This site poses a mixed chemical problem. Aromatic and aliphatic side chains offer greasy surface to cover, but arginines crowd around them, and an acidic residue sits close by. A binder needs nonpolar groups that fill the greasy patches, negative charge where the arginines are, and polar groups that can satisfy the acid. The target is the bacterial large ribosomal subunit protein uL24, which binds ribosomal RNA. The binder is a nanobody, a single antibody domain that reaches its target mainly through three loops, CDR1, CDR2 and CDR3.

Everything below is computed, not measured: the structures are modelled, and the outcomes are predictions of binding judged from those modelled interfaces.

Target sequence: MRTMKIKTGDRVEVLAGKDRGKSGKVIQTFPPERRVVVEGLGRLTRHLRARGNQKGQLVTFWRPVDVSNVALLCPKCGKKTRVGAKTLDTGKRVRVCKKCHETI
Starting nanobody: QVQLVESGGGLVQAGGSLRLSCAASRSISNIVLMGWYRQAPGKQRELVADINDGGSTDYADSVKGRFTIARDNAKNTAYLQMNSLKPEDTAVYYCNAYVLGRPLLSLWGQGTQVTVSS

Folding the sequences together gives this model.
């Protein structure tokens, strides 16, 4: 029932923790867990195992974060905002920026 | 390919203790976050506790001081020690783990029943 309103492609700002104030693009979401992965935040570096003729490589990943710790950066007004919703006459639900009131 | 296997659930009297285990089906040194969620009848699944690759833990307020999560990275296993159990802790407990990859993979166990009688 609690729909997660942050989607892949959104830009968000971190609200708490070591990365507070930093922003990035959401590249992955986990709705049942209410978590997202934000590119550039929660940096984690691990060796990937060798495959075929390639040696193992050091690769960067981004830790999942709780969606309650991020806020949307509205693509229309650029401000950090809460996400509202409305239902169009067609029955389609769309997201609305609570600050500029544009459809997101 | 990777599966999570849960164990340790069961029936226990209020005030009792149980220890849940969650083991990955193969060696995965790249688990970044492991934890438990629980779901009681008629309720939504909720986070109980998790622990990241650096040992930092988080707990639901309802279980703080009673539950302890730990992980053994060498065995790819997480443990949830549940003390001072209450009837309201009755639920199906699900293990969850995030495994590094492109994209990141989230895995769920099949769940284990914990029933706390009064």
């Amino acid at each position: 029932m609690r729909t997660m309103k942050i989607k892949t492609g959104d830009r968000v700002e971190v609200l708490a923790g070591k990365d507070r104030g930093k922003s990035g693009k959401v590249i992955q979401t986990f709705p049942p867990e209410r978590r997202v992965v934000v590119e550039g935040l929660g940096r984690l570096t691990r060796h990937l195992r060798a495959r075929g003729n390639q040696k193992g490589q050091l690769v960067t990943f981004w830790r999942p974060v709780d969606v309650s710790n991020v806020a949307l950066l509205c693509p229309k007004c650029g401000k950090k905002t809460r996400v509202g919703a409305k239902t169009l006459d067609t029955g389609k639900r769309v997201r609305v920026c609570k600050k500029c009131h544009e459809t997101i | 390919q990777v599966q999570l296997v849960e164990s340790g659930g069961g029936l226990v009297q209020a005030g009792g203790s149980l220890r849940l285990s969650c083991a990955a089906s193969r060696s995965i040194s790249n688990i970044v976050l492991m934890g438990w969620y629980r779901q009681a009848p008629g309720k939504q699944r909720e986070l109980v506790a998790d622990i990241n690759d650096g040992g930092s833990t988080d707990y639901a307020d309802s279980v703080k001081g009673r539950f302890t999560i730990a992980r053994d990275n060498a065995k790819n296993t997480a443990y949830l020690q549940m003390n001072s159990l209450k009837p309201e802790d009755t639920a199906v407990y699900y293990c969850n783990a995030y495994v590094l990859g492109r994209p990141l993979l989230s895995l769920w166990g099949q769940g284990t029943q914990v029933t706390v009688s009064s």

Numbering is sequential along each chain shown, not an antibody scheme.

On the target, strands carry Phe30, Arg35, Leu44, Arg46, Phe61 and Trp62, with Glu33 in a helix and Arg63 and Pro64 in a loop. In the starting nanobody, Asp50 and Asp53 of CDR2 form salt bridges, Asp50 with target Arg35 and Asp53 with target Arg46 and Arg63. CDR3 supplies most of the rest: Tyr98, Leu100 and Leu104 cover nonpolar surface, while Asn96 and Ser106 hydrogen-bond to target Glu33. This is the first working design.

## Mutant 1: Arg102Pro

Arg102 lies in CDR3, where it only grazes target Phe61. The mutation replaces a long, charged side chain with a small, rigid, nonpolar one.

The mutant underperforms the working design in silico, so Arg102 stays. Pro102 makes no lasting contact with the target. Nearby, Asn30 now reaches target Leu48 and Val32 reaches Phe61, but Leu100 loses its packing against Leu44. That lost nonpolar contact may contribute to the result.

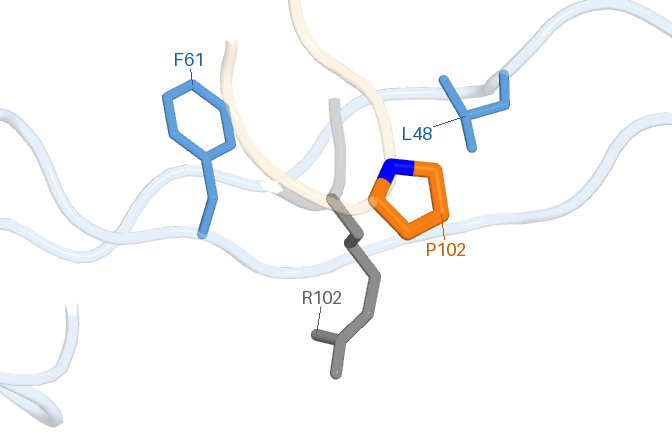
Close-up of Arg102Pro with target residues Leu48 and Phe61; the old side chain is gray, the new one orange and the target's residues blue. Only one of the repeated predictions is pictured each time, with dashes for its possible hydrogen bonds; the text follows the consensus of the predictions, so the two can differ.

## Mutant 2: Tyr98Phe, Arg102Pro, Leu104Trp

Three CDR3 mutations come together. Tyr98 packs against target Phe30, Glu33, Arg35 and Pro64, and Phe98 would keep the ring but drop the hydroxyl. Arg102 again becomes proline. Leu104 packs against Phe30 and Pro64, while its backbone hydrogen-bonds to Gln28; tryptophan is much larger and aromatic.

This mutant is predicted to bind more tightly than the working design and replaces it, carrying all three mutations forward. Phe98 keeps the same four target neighbours. Pro102 now packs against Phe61. Trp104 retains the backbone hydrogen bond and the older packing, adds Val37, Leu44, Trp62 and Arg63, and hydrogen-bonds through its side chain to the backbone of Trp62. There are losses too: Asn96 gives up its hydrogen bond to Glu33, and Leu100 its packing on Leu44 and Arg46. The larger aromatic surface at 104 probably helps, though the three mutations are not separated here.

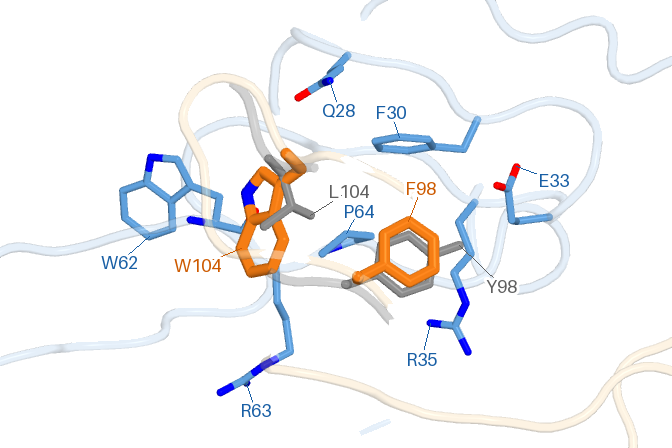
Close-up of Leu104Trp and Tyr98Phe with target residues Gln28, Phe30, Glu33, Arg35, Trp62, Arg63 and Pro64.

## Mutant 3: Phe98Met, Gly101Ser, Pro102Tyr

All three mutations are in CDR3. Phe98 packs against target Phe30, Glu33, Arg35 and Pro64; Gly101 grazes Phe61; Pro102 packs on Phe61.

The combination is predicted to bind worse, and the working design is kept. Met98 holds on to Phe30 and Pro64 but loses Glu33 and Arg35. Ser101 and Tyr102 each only brush Phe61. Leu33 gains packing on Arg35, and Leu100 on Leu44 and Arg46, without rescuing the prediction. Methionine lacks the flat aromatic face of phenylalanine, which may matter, but the blame cannot be divided among the three.

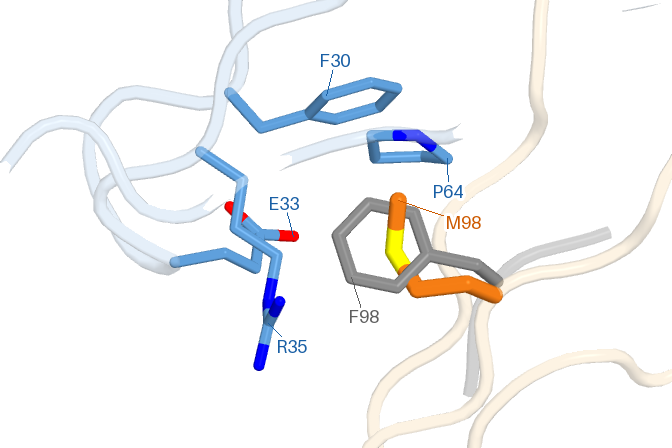
Close-up of Phe98Met with target residues Phe30, Glu33, Arg35 and Pro64.

## Mutant 4: Trp104Phe

A single mutation tests Trp104 in CDR3. This residue packs against target Phe30, Val37, Leu44, Trp62, Arg63 and Pro64, makes a backbone hydrogen bond to Gln28, and uses its side chain to hydrogen-bond to the backbone of Trp62. Phenylalanine is also aromatic, but smaller and without a polar ring nitrogen.

The loss is large: the mutant is predicted to bind far more weakly, and Trp104 remains. The model settles on no reliable placement, so new contacts cannot be read. Phenylalanine cannot replace tryptophan's side-chain hydrogen bond, which, along with its smaller size, is a likely reason.

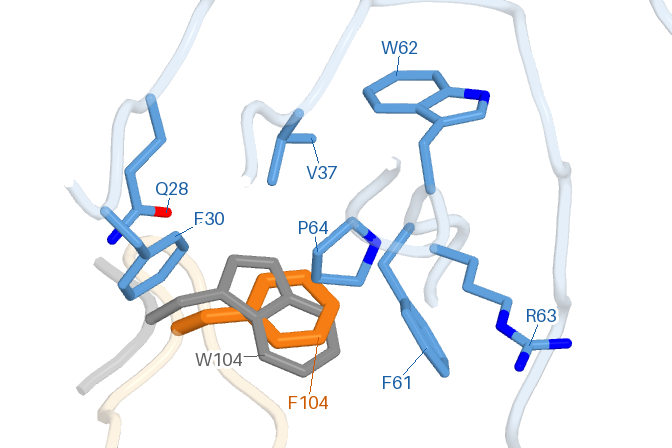
Close-up of Trp104Phe with target residues Gln28, Phe30, Val37, Phe61, Trp62, Arg63 and Pro64.

## Mutant 5: Asp53Glu, Gly101Val, Ser106Phe

The first mutation is in CDR2 and the others are in CDR3. Asp53 forms a salt bridge with target Arg46. Gly101 grazes Phe61. Ser106 packs on Phe30 and hydrogen-bonds to Glu33. Glutamate keeps the negative charge on a longer arm, while valine and phenylalanine add nonpolar bulk.

In silico, this mutant falls far behind the working design, which stands unchanged. Its placement is too uncertain to interpret contact by contact. Phenylalanine at 106 cannot offer serine's side-chain hydrogen bond, a possible contributor, but the result belongs to the trio.

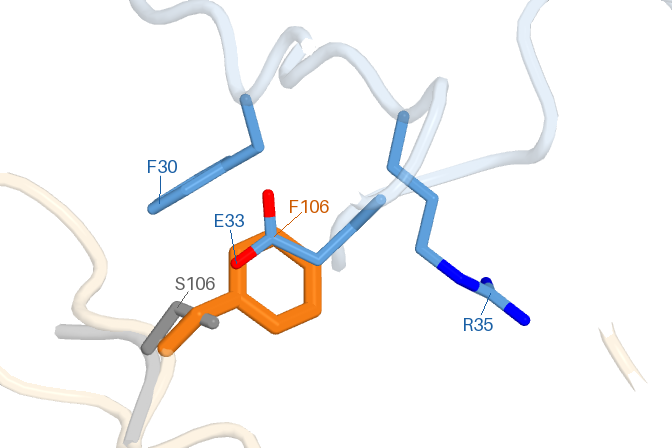
Close-up of Ser106Phe, laid onto the earlier design's pose, with target residues Phe30, Glu33 and Arg35.

## Mutant 6: Trp104Leu, Ser106Ala

Both mutations trim CDR3. Trp104 has its broad packing and two hydrogen bonds, to Gln28 and to the backbone of Trp62; Ser106 packs on target Phe30 and hydrogen-bonds to Glu33.

Binding is predicted to weaken greatly, and neither mutation is adopted. Leu104 keeps the backbone hydrogen bond to Gln28 but packs only on Phe30 and Pro64. Ala106 still packs on Phe30 and Glu33, without the hydrogen bond. Leu100 gains Arg46, while Pro102 loses Phe61. Leucine's smaller, nonaromatic side chain plausibly explains part of the loss.

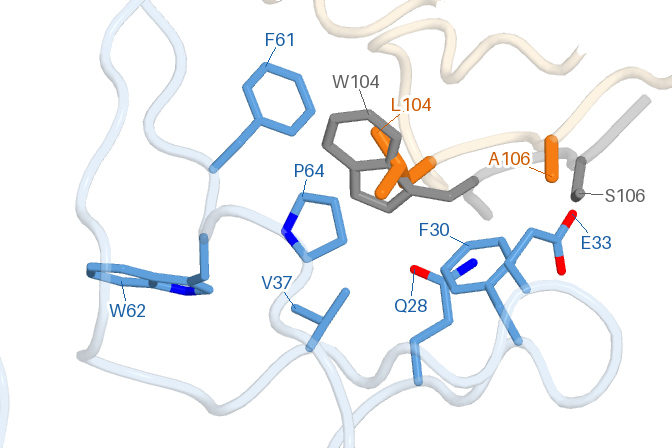
Close-up of Trp104Leu and Ser106Ala with target residues Gln28, Phe30, Glu33, Val37, Phe61, Trp62 and Pro64.

## Mutant 7: Asn30Leu, Leu33Ile, Phe98Leu

Two CDR1 mutations join one in CDR3. Asn30 grazes target Arg46 and Leu33 grazes Arg35, whereas Phe98 packs firmly on Phe30, Glu33, Arg35 and Pro64.

The trio is predicted to bind far worse, leaving the working design as it was. Leu30 has no lasting contact, and Ile33 touches Arg35 as lightly as leucine did. Leu98 retains Phe30 and Pro64 but not Glu33 or Arg35. Losing the aromatic ring at 98 is a reasonable suspect, though not an isolated one.

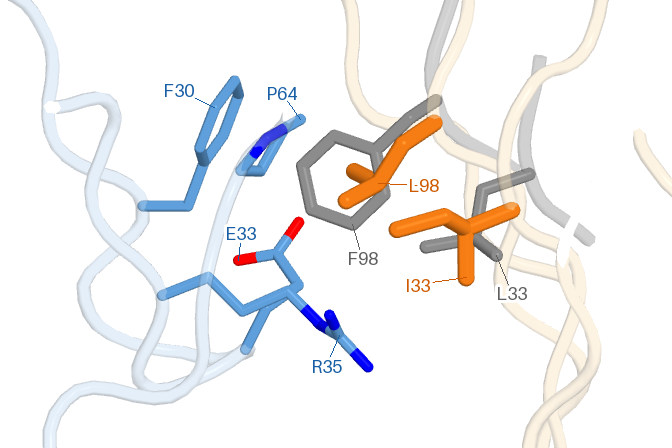
Close-up of Phe98Leu and Leu33Ile with target residues Phe30, Glu33, Arg35 and Pro64.

## Mutant 8: Gly101Val

Here Gly101 in CDR3 changes alone. It only skims target Phe61, and valine adds a branched nonpolar side chain.

The mutant underperforms in silico by a wide margin, so glycine stays. Val101 finds no stable target contact, while Leu100 gains packing on Arg46. These contacts do not explain so large a drop.

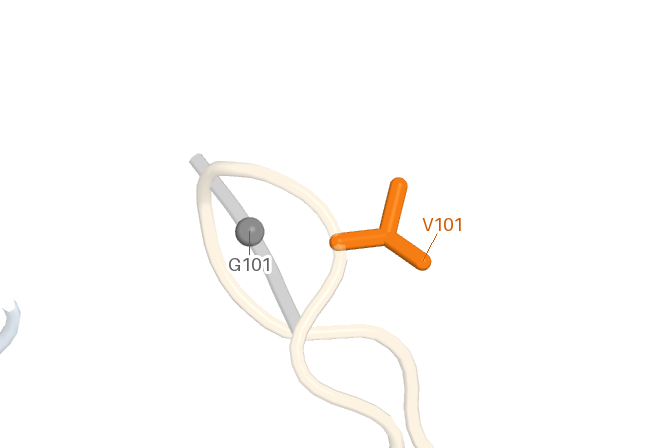
Close-up of Gly101Val; no target residue is close enough to be drawn.

## Mutant 9: Gly101Phe, Pro102Leu

Two neighbouring CDR3 residues change. Gly101 lightly touches target Phe61, and Pro102 packs on the same residue.

The pair is predicted to bind more weakly than the working design and is set aside. Phe101 still only grazes Phe61, and Leu102 still packs there. Leu100 gains Arg46 and Pro103 gains Gln28, but Trp104 loses Arg63. The added bulk at 101 wins little contact of its own; beyond that, the cause is unclear.

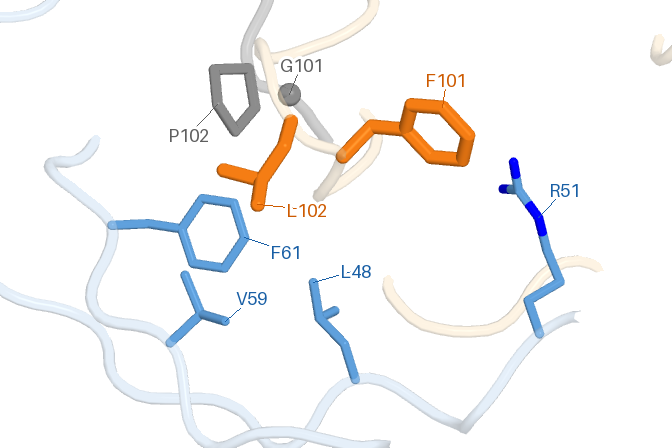
Close-up of Pro102Leu and Gly101Phe with target residues Leu48, Arg51, Val59 and Phe61.

## Mutant 10: Ser29Asp, Leu33Phe

Both mutations are in CDR1. Ser29 has no lasting target contact, and Leu33 only brushes target Arg35. Aspartate introduces negative charge; phenylalanine introduces an aromatic ring.

The pair outperforms the working design in silico, and both mutations carry forward. Phe33 packs on Arg63, while Asp29 still shows no steady contact. A larger nonpolar surface at 33 may help, and a negative charge suits an arginine-rich target in general, but the two contributions are not separated.

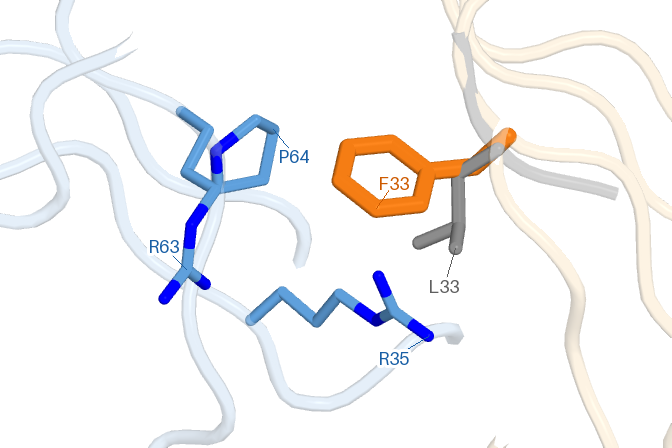
Close-up of Leu33Phe with target residues Arg35, Arg63 and Pro64.

## Mutant 11: Phe33Leu, Trp104Leu

One mutation returns CDR1 residue 33 to leucine; the other shrinks CDR3 residue 104. Phe33 packs on target Arg63, and Trp104 has its wide packing and its hydrogen bonds to Gln28 and the backbone of Trp62.

Predicted binding is weaker, and the working design keeps both aromatics. Leu33 packs on Arg35 instead. Leu104 retains Gln28, Phe30 and Pro64 but loses the rest. Asp53 gains a salt bridge with Arg63, and Leu100 packs on Arg46, yet these gains do not compensate. The lost aromatic surface is the likely theme.

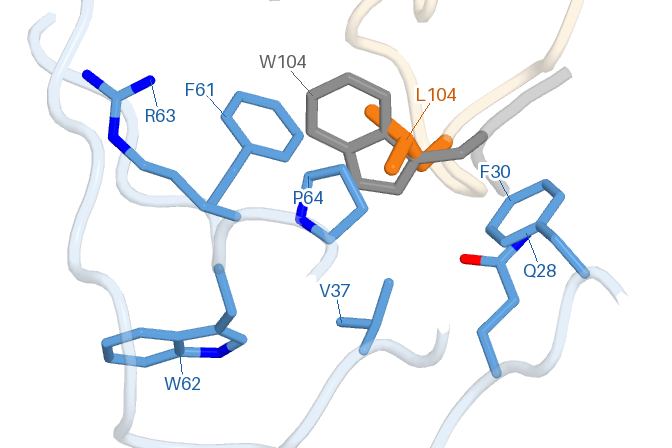
Close-up of Trp104Leu with target residues Gln28, Phe30, Val37, Phe61, Trp62, Arg63 and Pro64.

## Mutant 12: Phe98Met, Pro103Thr

Both mutations are in CDR3. Phe98 packs on target Phe30, Glu33, Arg35 and Pro64, while Pro103 merely grazes Gln28.

This mutant is predicted to bind far more weakly and is not carried forward. Met98 loses only Arg35, and Thr103 touches Gln28 as lightly as proline did. Elsewhere, Val32 loses Leu44, Pro102 loses Phe61, and Trp104 loses its packing on Trp62. The shrinking nonpolar contact fits the prediction, but either mutation could be responsible.

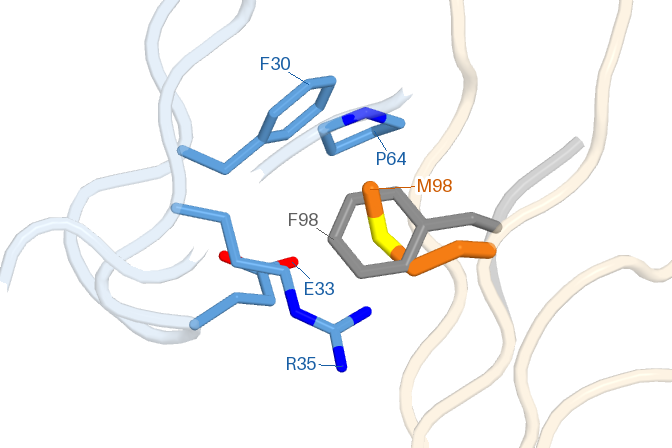
Close-up of Phe98Met with target residues Phe30, Glu33, Arg35 and Pro64.

## Mutant 13: Asn96Ser, Phe98Leu

Asn96, in CDR3, lightly touches target Glu33; Phe98 has its usual four neighbours, Phe30, Glu33, Arg35 and Pro64.

A large loss is predicted, and the working design does not change. Ser96 makes no lasting contact, Leu98 packs only on Phe30, and Val32 loses Leu44. Leucine's lack of an aromatic ring may again count against it, with the change at 96 a possible partner.

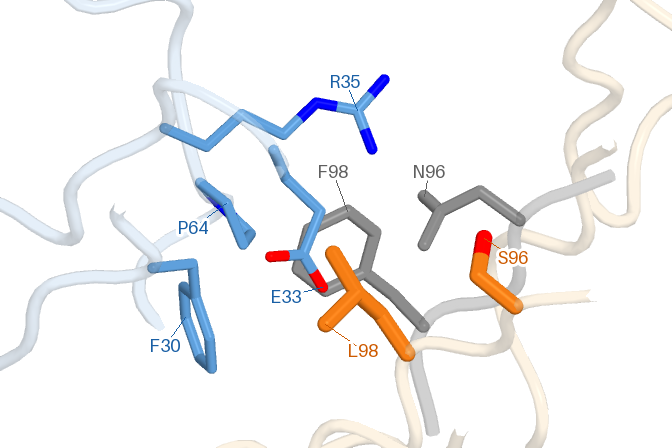
Close-up of Phe98Leu and Asn96Ser with target residues Phe30, Glu33, Arg35 and Pro64.

## Mutant 14: Asp53Ser, Phe98Tyr, Trp104Leu

Asp53 in CDR2 forms a salt bridge with target Arg46. In CDR3, Phe98 packs on Phe30, Glu33, Arg35 and Pro64, and Trp104 contributes its broad packing and paired hydrogen bonds.

The mutant is predicted to bind far worse, and all three original residues stay. No trustworthy placement emerges. Serine cannot supply aspartate's negative charge for Arg46, which probably hurts, but the three effects remain entangled.

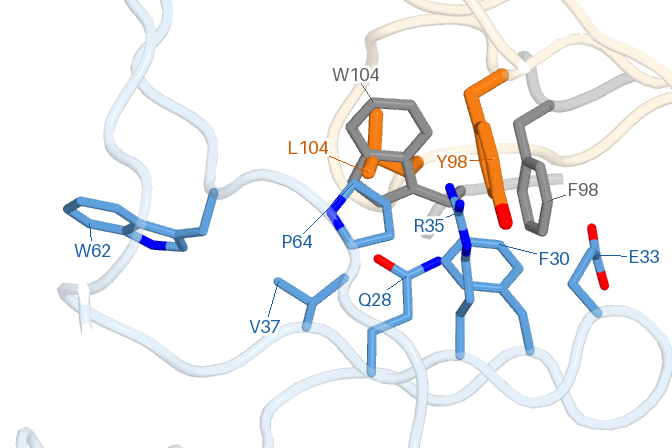
Close-up of Trp104Leu and Phe98Tyr with target residues Gln28, Phe30, Glu33, Arg35, Val37, Trp62 and Pro64.

## Mutant 15: Gly101Ile

Gly101 changes alone again, this time in the design carrying Asp29 and Phe33. It grazes target Phe61; isoleucine is branched and nonpolar, one carbon larger than valine.

This single mutation is predicted to strengthen binding, and Ile101 joins the working design. The new side chain itself only skims Leu48. Around it, Asn30 packs on Leu48, and Val32 and Leu100 pack on Arg46, while Val32 loses Leu44 and Trp104 loses its packing on Trp62. The benefit may be indirect, but the contacts do not explain why isoleucine succeeds here when valine fails in the earlier background.

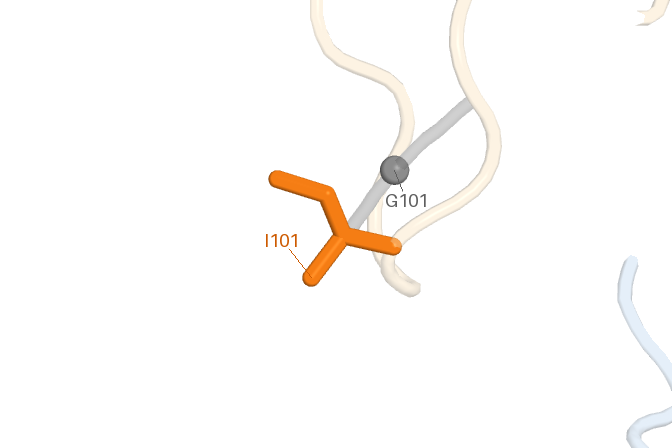
Close-up of Gly101Ile; no target residue is close enough to be drawn.

## Mutant 16: Val32Ile, Asp50Lys, Ile101Val

The mutations span all three loops. Val32 packs on target Arg46, Asp50 forms a salt bridge with Arg35, and Ile101 skims Leu48.

Predicted binding drops sharply, and the working design is retained. The model gives no dependable placement. Lysine puts positive charge where aspartate had faced Arg35, so repulsion is a likely contributor, although the other two mutations are not ruled out.

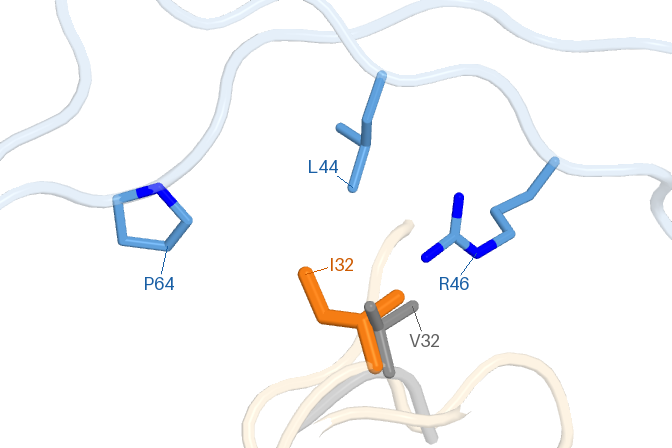
Close-up of Val32Ile, laid onto the earlier design's pose, with target residues Leu44, Arg46 and Pro64.

## Mutant 17: Ser106Leu

Ser106 in CDR3 changes alone. It packs on target Phe30 and hydrogen-bonds to Glu33; leucine is larger and entirely nonpolar.

The mutant is predicted to bind far more weakly, so serine remains. Leu106 still packs on Phe30 and Glu33, but the hydrogen bond is gone. Phe98 also loses Arg35, Trp104 loses Val37, and Trp108 loses Pro32. Replacing a polar partner of the acidic Glu33 with a greasy one is the likely problem.

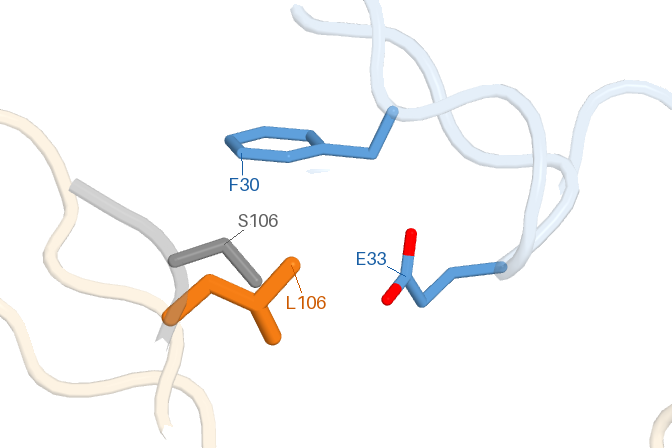
Close-up of Ser106Leu with target residues Phe30 and Glu33.

## The final design

The overall best is the working design from mutant 15, predicted to bind far better than the start. It carries Ser29Asp, Leu33Phe, Tyr98Phe, Gly101Ile, Arg102Pro and Leu104Trp.

Final nanobody: QVQLVESGGGLVQAGGSLRLSCAASRSIDNIVFMGWYRQAPGKQRELVADINDGGSTDYADSVKGRFTIARDNAKNTAYLQMNSLKPEDTAVYYCNAFVLIPPWLSLWGQGTQVTVSS

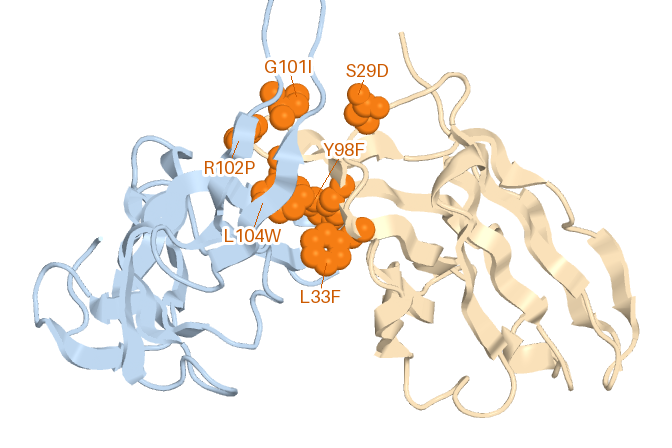
The whole final complex, with the target pale blue, the binder pale orange and the side chains that differ from the start shown as orange spheres.

## What this target wants from a binder

The predictions favor a large aromatic anchor at binder position 104. Tryptophan covers target Phe30, Val37, Leu44 and Pro64 and hydrogen-bonds to the backbone of Trp62. Phenylalanine alone costs a great deal, and every combination containing leucine there also loses.

Position 98 appears to want an aromatic ring over Phe30, Glu33, Arg35 and Pro64. Methionine and leucine appear only in losing combinations. Phenylalanine is in the final design, but its advantage over tyrosine is never isolated.

Position 106 favors a small polar side chain beside Glu33. Leucine alone is strongly disfavored; alanine and phenylalanine also lose, though in company.

Acidic residues suit the arginines: Asp50 pairs with Arg35, Asp53 with Arg46, and in the final model Asp29 with Arg49. Avoiding positive charge at 50 and keeping aspartate at 53 is sensible, but those changes are tested only in combinations.

At 33, phenylalanine is a reasonable choice, with its separate benefit unproven. Position 102 depends on context: proline loses alone but belongs to a winning trio. Position 101 warns against simple size rules, since isoleucine helps in one background and valine hurts in another. The predictions favor keeping the aromatic, acidic and polar anchors together, and testing changes around them one at a time.